# An antibody Fv against Roundabout 1

The target was Roundabout 1 from Desmophyllum pertusum.

Target sequence: MAVPPQFTETLDRVIKVTYNSVASISCRVFGFPAPTIVWSRGLVSLPQGRTTITNGTLNISNFSPQDSGTYQCKATNKLGYVRALTTLIYAKPGKNQ

Starting Fv, numbered sequentially along each chain: VH: QVQLVQSGAEVKKPGSSVKVSCKASGYTFTRYSMHWVRQAPGQGLEWIGYIIPRNGATEYNQKFKDKATITADESTNTAYMELSSLRSEDTAVYYCARLDDGFAYWGQGTLVTVSS VL: DIQMTQSPSTLSASVGDRVTITCSASSSVEYYHWYQQKPGKAPKLLIYTVDILQSGVPARFSGSGSGTEFTLTISSLQPDDFATYYCHQTDDTPLTFGQGTKVEVK

Predicted structure:
Amino acid sequence: MAVPPQFTETLDRVIKVTYNSVASISCRVFGFPAPTIVWSRGLVSLPQGRTTITNGTLNISNFSPQDSGTYQCKATNKLGYVRALTTLIYAKPGKNQ
Amino acid sequence: QVQLVQSGAEVKKPGSSVKVSCKASGYTFTRYSMHWVRQAPGQGLEWIGYIIPRNGATEYNQKFKDKATITADESTNTAYMELSSLRSEDTAVYYCARLDDGFAYWGQGTLVTVSS
Amino acid sequence: DIQMTQSPSTLSASVGDRVTITCSASSSVEYYHWYQQKPGKAPKLLIYTVDILQSGVPARFSGSGSGTEFTLTISSLQPDDFATYYCHQTDDTPLTFGQGTKVEVK
């Protein structure tokens, strides 16, 4: 019996990410057949060489100001799709000076 | 710091062509698409099209498909837009802009004036 | 093509006024942005993706909306805010702009 994609957790609308950290955002979806999950950033490329996607989790290593932006998770199976946005904002290190 | 610096103003006669340049600095040129936007005098903003510098892929607003040709040179971090068969209604300021979520970075604009 | 319709086209206001500009999209959009433009200058990004304030933009600017209806609000208009404002979508090509709203001195 087939089930369309459904988010099982809500993505945070805005996530602040400090310099040189790993940004880790999980797109948690249920559906049958298991949905295919694609992460994208509109017409902007994901960070080359620093992005991995595993089990619906987007990881961006060594987060830098250029990585700030709005990312989309889209989960699709033969019954349809759902999508959600999360905006990653580079947060300067605390008060360094 | 991201900068987009465009070539200077042009005055052209009808029927000629013009090539506007947009030199990018302060970021990895091939990571972002480069877009062109025009603004006729007293008018709003119109999106023309973009190029992905890494592979040269382009997409155009259908209105400008036969008017504009967008190219990029990775070795000089420069995007170009050529406008052909110029007419007086092509008189406008032409901007290059880098797409992030929206257009966070714009060139200063290049005025192209087409007059007889 | 996604059409963007701004309202009003022109708005007369005084310093200190609360100003609201509305934009309607012909289909649902998520990547929705606002720009300010002054004569002779390139547009300046104010708000990206509906409600995220661009770095360096004063807190009196805010965005809201969802689906097809979006607003830009200036909580207390300042002299520097007399300008033309554009909404813009980047969900799908062509990346269309609204026709603009000129905010001018009452």

Nothing here was measured at the bench; every structure and outcome was a computed prediction.

## The light-chain loops and the target's strands

We began with light E30M and I52D, which greatly weakened the predicted association relative to the starting design. E30 had formed a salt bridge with target R83 and leaned on L85, while I52 rested against target T87. Methionine could not pair with arginine, and aspartate put a charge where a hydrocarbon had fitted. Either might explain why the model found no reliable pose.

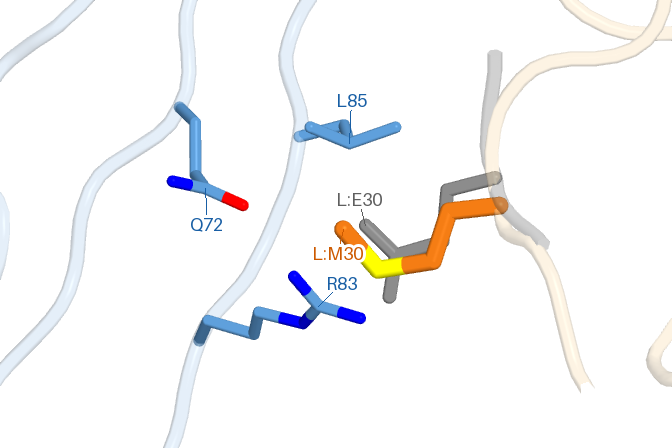
Light E30M, overlaid on the parent's pose near target Q72, R83 and L85, with the old side chain gray, the new orange and the target blue. These views use one predicted model apiece and draw its polar contacts as dashes; only those that persist from model to model count as bonds in the text.

For light Y31H with T49S, computed binding was much weaker, with no convincing placement. Y31 had covered target G42, T70 and L85 and hydrogen-bonded to the T70 backbone. T49 had packed against T70 and hydrogen-bonded to it and to R13. Both replacements were still polar but smaller, so reach and shape probably mattered.

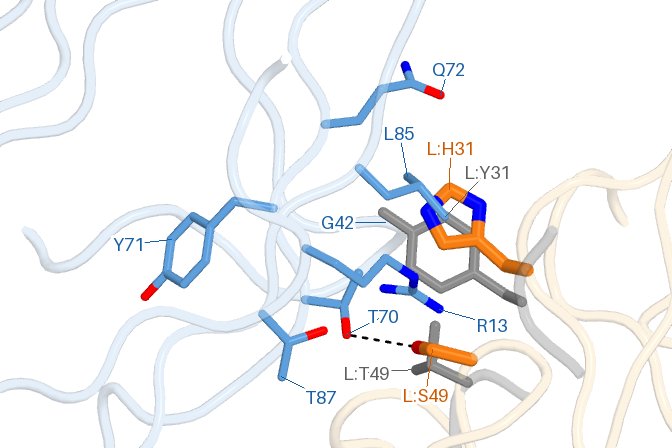
Light Y31H and T49S among target R13, G42, T70, Y71, Q72, L85 and T87.

Light D51S was predicted to favor binding, and this design became the parent. Serine gave up a salt bridge to target R13 and found no lasting partner. Elsewhere, light Y31 lost its bond to T70 and light L95 left L43, but heavy R31 gained packing and backbone hydrogen bonds at target S45. Perhaps releasing the salt bridge let the Fv settle differently.

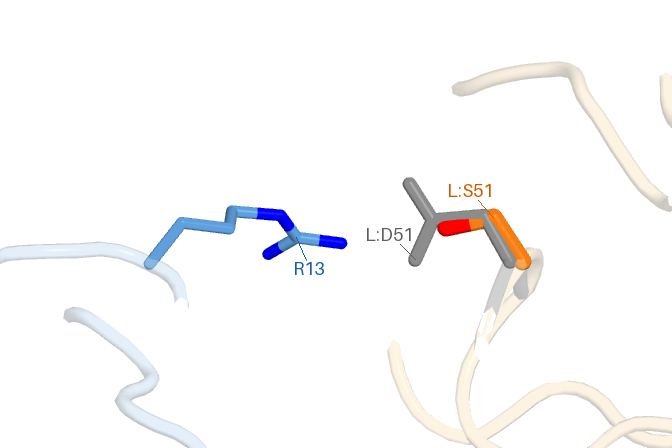
Light D51S beside target R13.

## The heavy-chain loops and the target's L43 loop

The modelled consequence of heavy R54K and A57K was stronger binding, so both were carried forward. Neither CDR-H2 position had a steady contact in the parent. Afterwards K54 only grazed target Q48 and K57 had no consistent partner, so the contacts did not explain the gain.

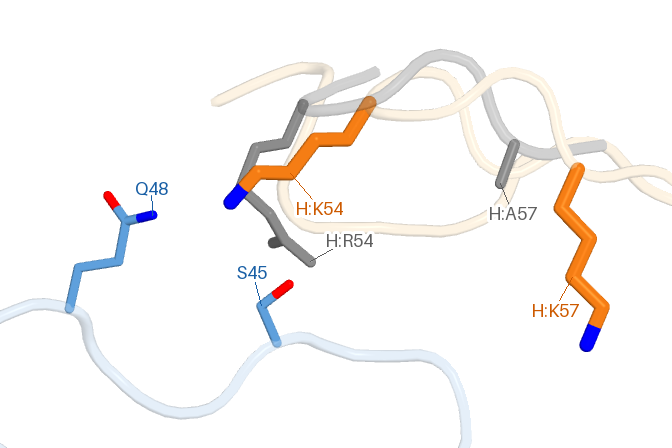
Heavy R54K and A57K near target S45 and Q48.

Next came heavy Y32I and Y50H, with a predicted loss of affinity. The tyrosines had lain against target V44 and L43, respectively, and neither replacement held on. Heavy R31 also lost its hydrogen bonds to S45. Light Y31 gained contacts at G42 and T70, but these apparently could not make up for the loosened grip on the loop.

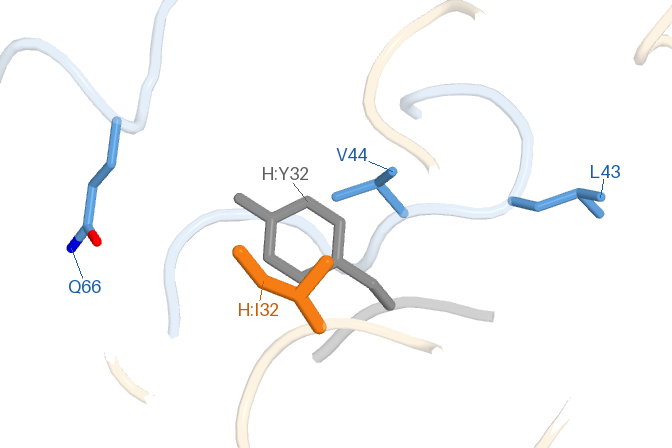
Heavy Y32I near target L43, V44 and Q66.

Relative to the parent, heavy I52L and P53I strengthened the predicted association and were kept. Neither original residue had held the target. L52 now brushed target L43, while I53 stayed clear. Heavy R31 picked up target V44 as light I52 let go of V14. Replacing proline may have relaxed CDR-H2, though the two changes were never separated.

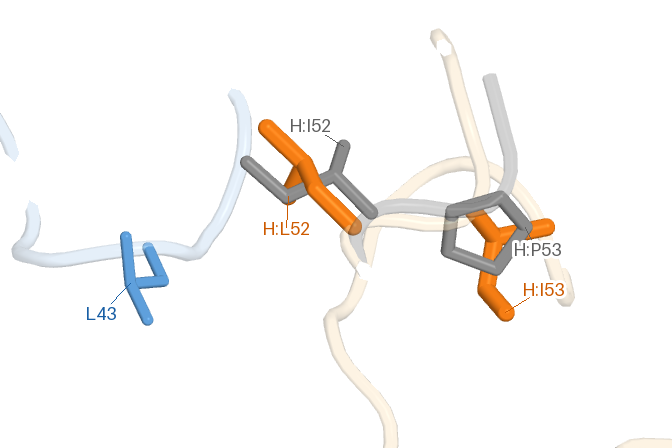
Heavy I52L and P53I beside target L43.

Heavy K54R with light L95W was computed to bind more tightly, giving a new parent. The restored arginine skimmed target L43 and S45, where lysine had skimmed only S45. In CDR-L3, tryptophan packed against L43, which leucine had not been reaching; a broad ring plausibly suited that hydrophobic side chain. Heavy D101 and light Y31 also traded some contacts with target T70 for a salt bridge to R41 and a hydrogen bond to Q72, respectively.

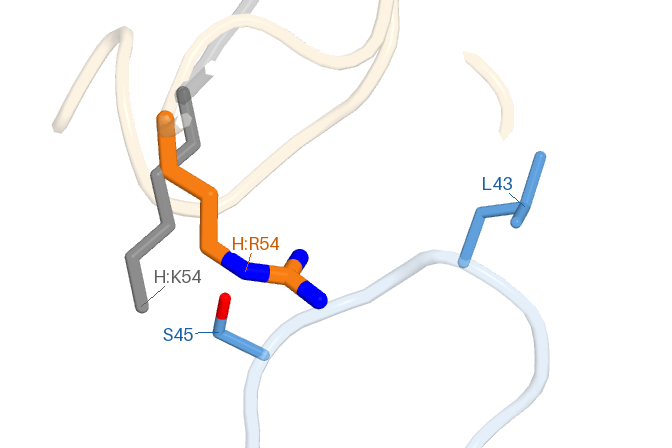
Heavy K54R near target L43 and S45.

Heavy R31Y with Y50T was strongly unfavorable for predicted binding and left the pose uncertain. Although close to the like-charged target R41, R31 had packed on V44 and S45 and hydrogen-bonded to the S45 backbone. Y50 had covered L43. A rigid ring at 31 and a short threonine at 50 probably disturbed the hold on this loop at both points.

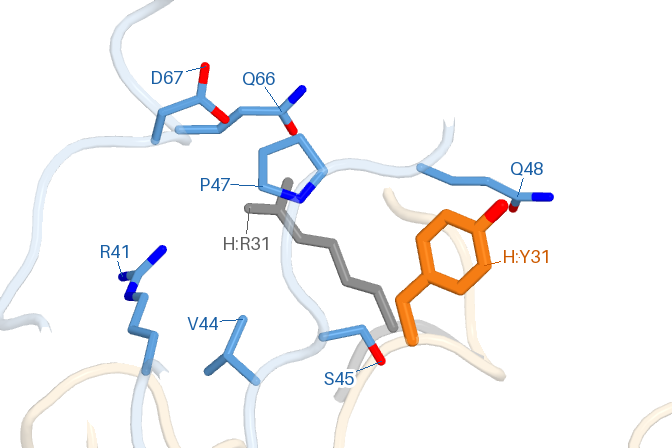
Heavy R31Y, overlaid on the parent's pose, with target R41, V44, S45, P47, Q48, Q66 and D67.

Heavy Y32S and L52V weakened binding in the model. Where tyrosine had rested on target V44, serine made only glancing contact with L43 and V44, and heavy R31 stopped packing on S45. Valine at 52 brushed L43 much as leucine had. Alongside the earlier isoleucine, this suggested that position 32 needed its ring, although each test included another change.

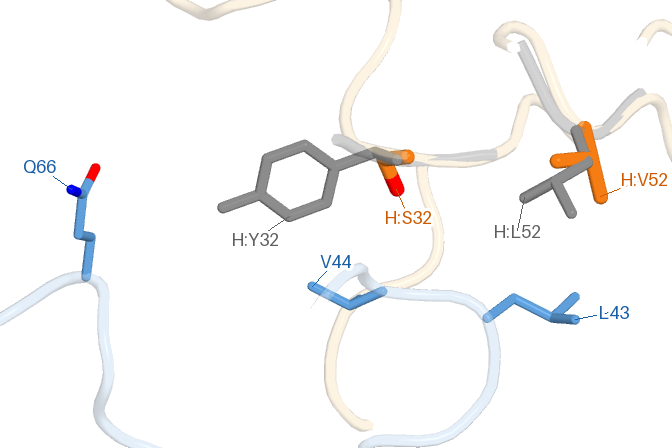
Heavy Y32S and L52V near target L43, V44 and Q66.

We then saw heavy R31Y paired with light I52H, and predicted affinity fell sharply. Tyrosine kept the backbone-to-backbone bond with target S45 and packed on S45 and Q48, but lost arginine's other hydrogen bonds. Histidine bonded to target T87 but gave up isoleucine's contact with I89. The pose shifted, breaking the salt bridges to target R41 and R83 and the hydrogen bond to Q72, which likely outweighed the local gains.

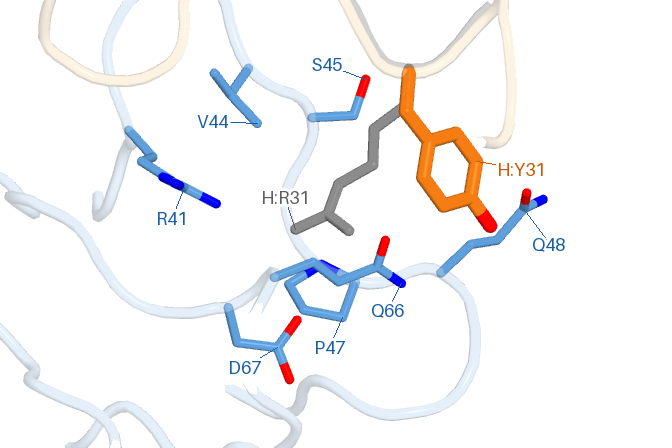
Heavy R31Y with target R41, V44, S45, P47, Q48, Q66 and D67.

## Within and around the light-chain contact surface

Light Y32V and V50I strengthened the modelled association over the parent and were carried forward. Neither position had a steady target contact before or after. They may have adjusted the support for their contacting neighbors, light Y31 and T49, but the contacts offered no explanation.

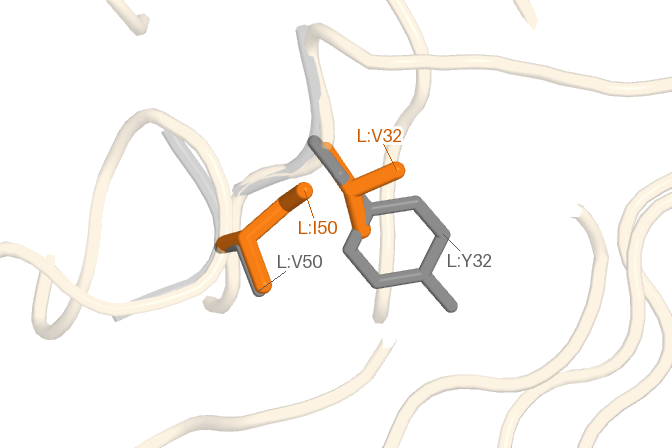
Light V50I and Y32V, with no target residue close enough to draw.

For heavy R31L with light T49D, computed binding was far weaker, and no dependable pose emerged. Leucine lacked the side-chain donors that arginine could offer the target S45 backbone. Aspartate replaced a threonine that had both packed against and hydrogen-bonded to target T70, and a charge may have been costly in that close fit.

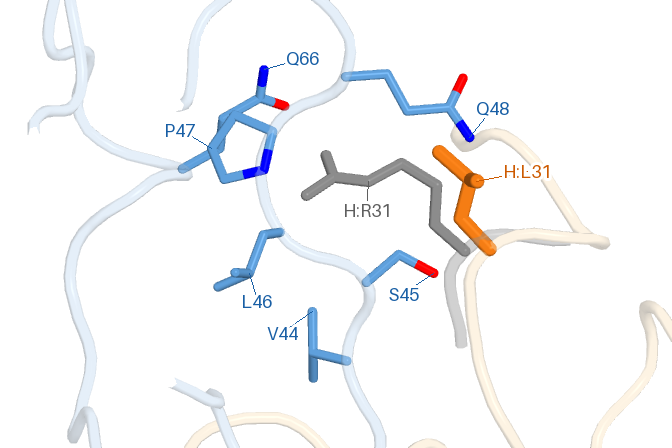
Heavy R31L, overlaid on the parent's pose, with target V44, S45, L46, P47, Q48 and Q66.

Heavy S33K with light Y48P was predicted to be very unfavorable, and the model could not place the Fv securely. Small S33 had sat against target L43, where a long, charged lysine probably fitted poorly. Y48, a framework residue, had lain across target G69 and T87. Proline removed that aromatic face and may also have distorted the backbone.

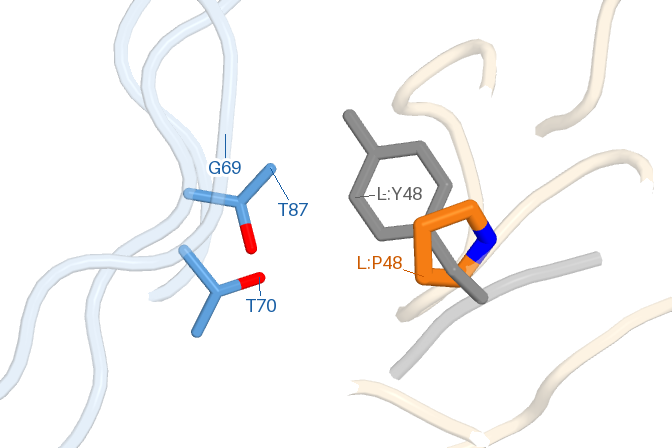
Light Y48P near target G69, T70 and T87.

The predicted consequence of heavy Y50D and light Y48K was greatly weakened binding, again without a settled pose. One tyrosine had covered target L43, the other G69 and T87. Charged side chains were presumably poor substitutes for rings lying on these uncharged surfaces.

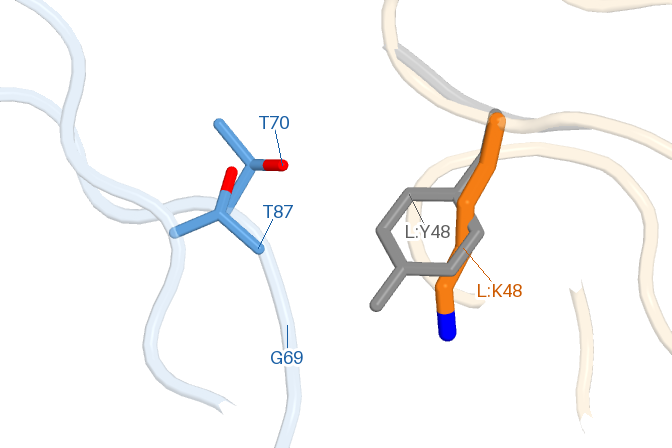
Light Y48K, overlaid on the parent's pose, near target G69, T70 and T87.

Heavy D101R with light Y31T brought a large predicted loss of affinity and no trustworthy pose. D101, in CDR-H3, had paired with target R41, packed on G69 and bonded to the T70 backbone; arginine would face a like charge there. Threonine was probably too short to reproduce Y31's hydrogen bond to target Q72 and its packing on R83 and L85.

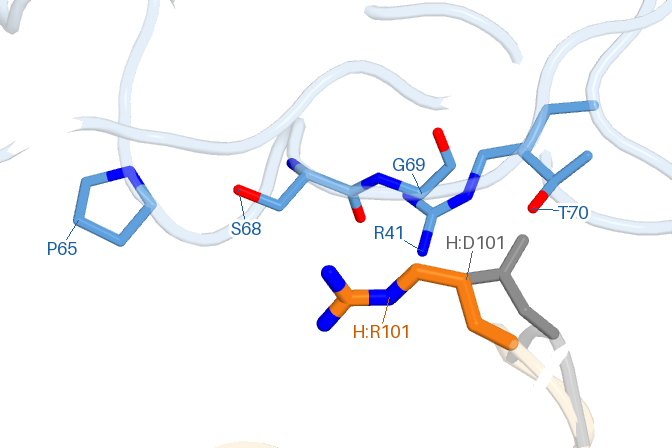
Heavy D101R, overlaid on the parent's pose, with target R41, P65, S68, G69 and T70.

## The whole interface

The best design was the one that added light Y32V and V50I. It also carried light D51S and L95W and heavy I52L, P53I and A57K. Its predicted binding was far better than at the start, and its interface was modelled with confidence.

Its sequences were: VH: QVQLVQSGAEVKKPGSSVKVSCKASGYTFTRYSMHWVRQAPGQGLEWIGYILIRNGKTEYNQKFKDKATITADESTNTAYMELSSLRSEDTAVYYCARLDDGFAYWGQGTLVTVSS VL: DIQMTQSPSTLSASVGDRVTITCSASSSVEYVHWYQQKPGKAPKLLIYTISILQSGVPARFSGSGSGTEFTLTISSLQPDDFATYYCHQTDDTPWTFGQGTKVEVK

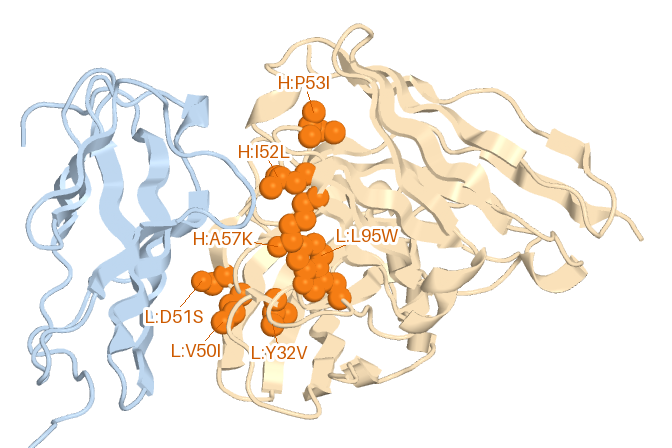
The final complex, with the target pale blue, the binder pale orange and side chains that differ from the start as orange spheres.

So what did this target want? Most changes came in pairs, so these preferences were inferences. Along the target's L43–S45 loop, the predictions favored arginine at heavy 31, tyrosines at heavy 32 and 50, and a small residue at heavy 33, with heavy L99 also against L43. Along the strands, they favored tyrosines at light 31 and 48, threonine at light 49 against target T70, and isoleucine at light 52 against T87 and I89.

Acidic side chains suited two target arginines: heavy D101 met R41, while light E30 and D91 met R83. The salt bridge to R13 was dispensable.

The predictions argued against shrinking the contacting tyrosines, replacing heavy R31, placing charges on uncharged packing surfaces, or removing the acids at heavy 101 and light 30. The modelled gains came from the rim and from supporting positions, with those central residues left in place.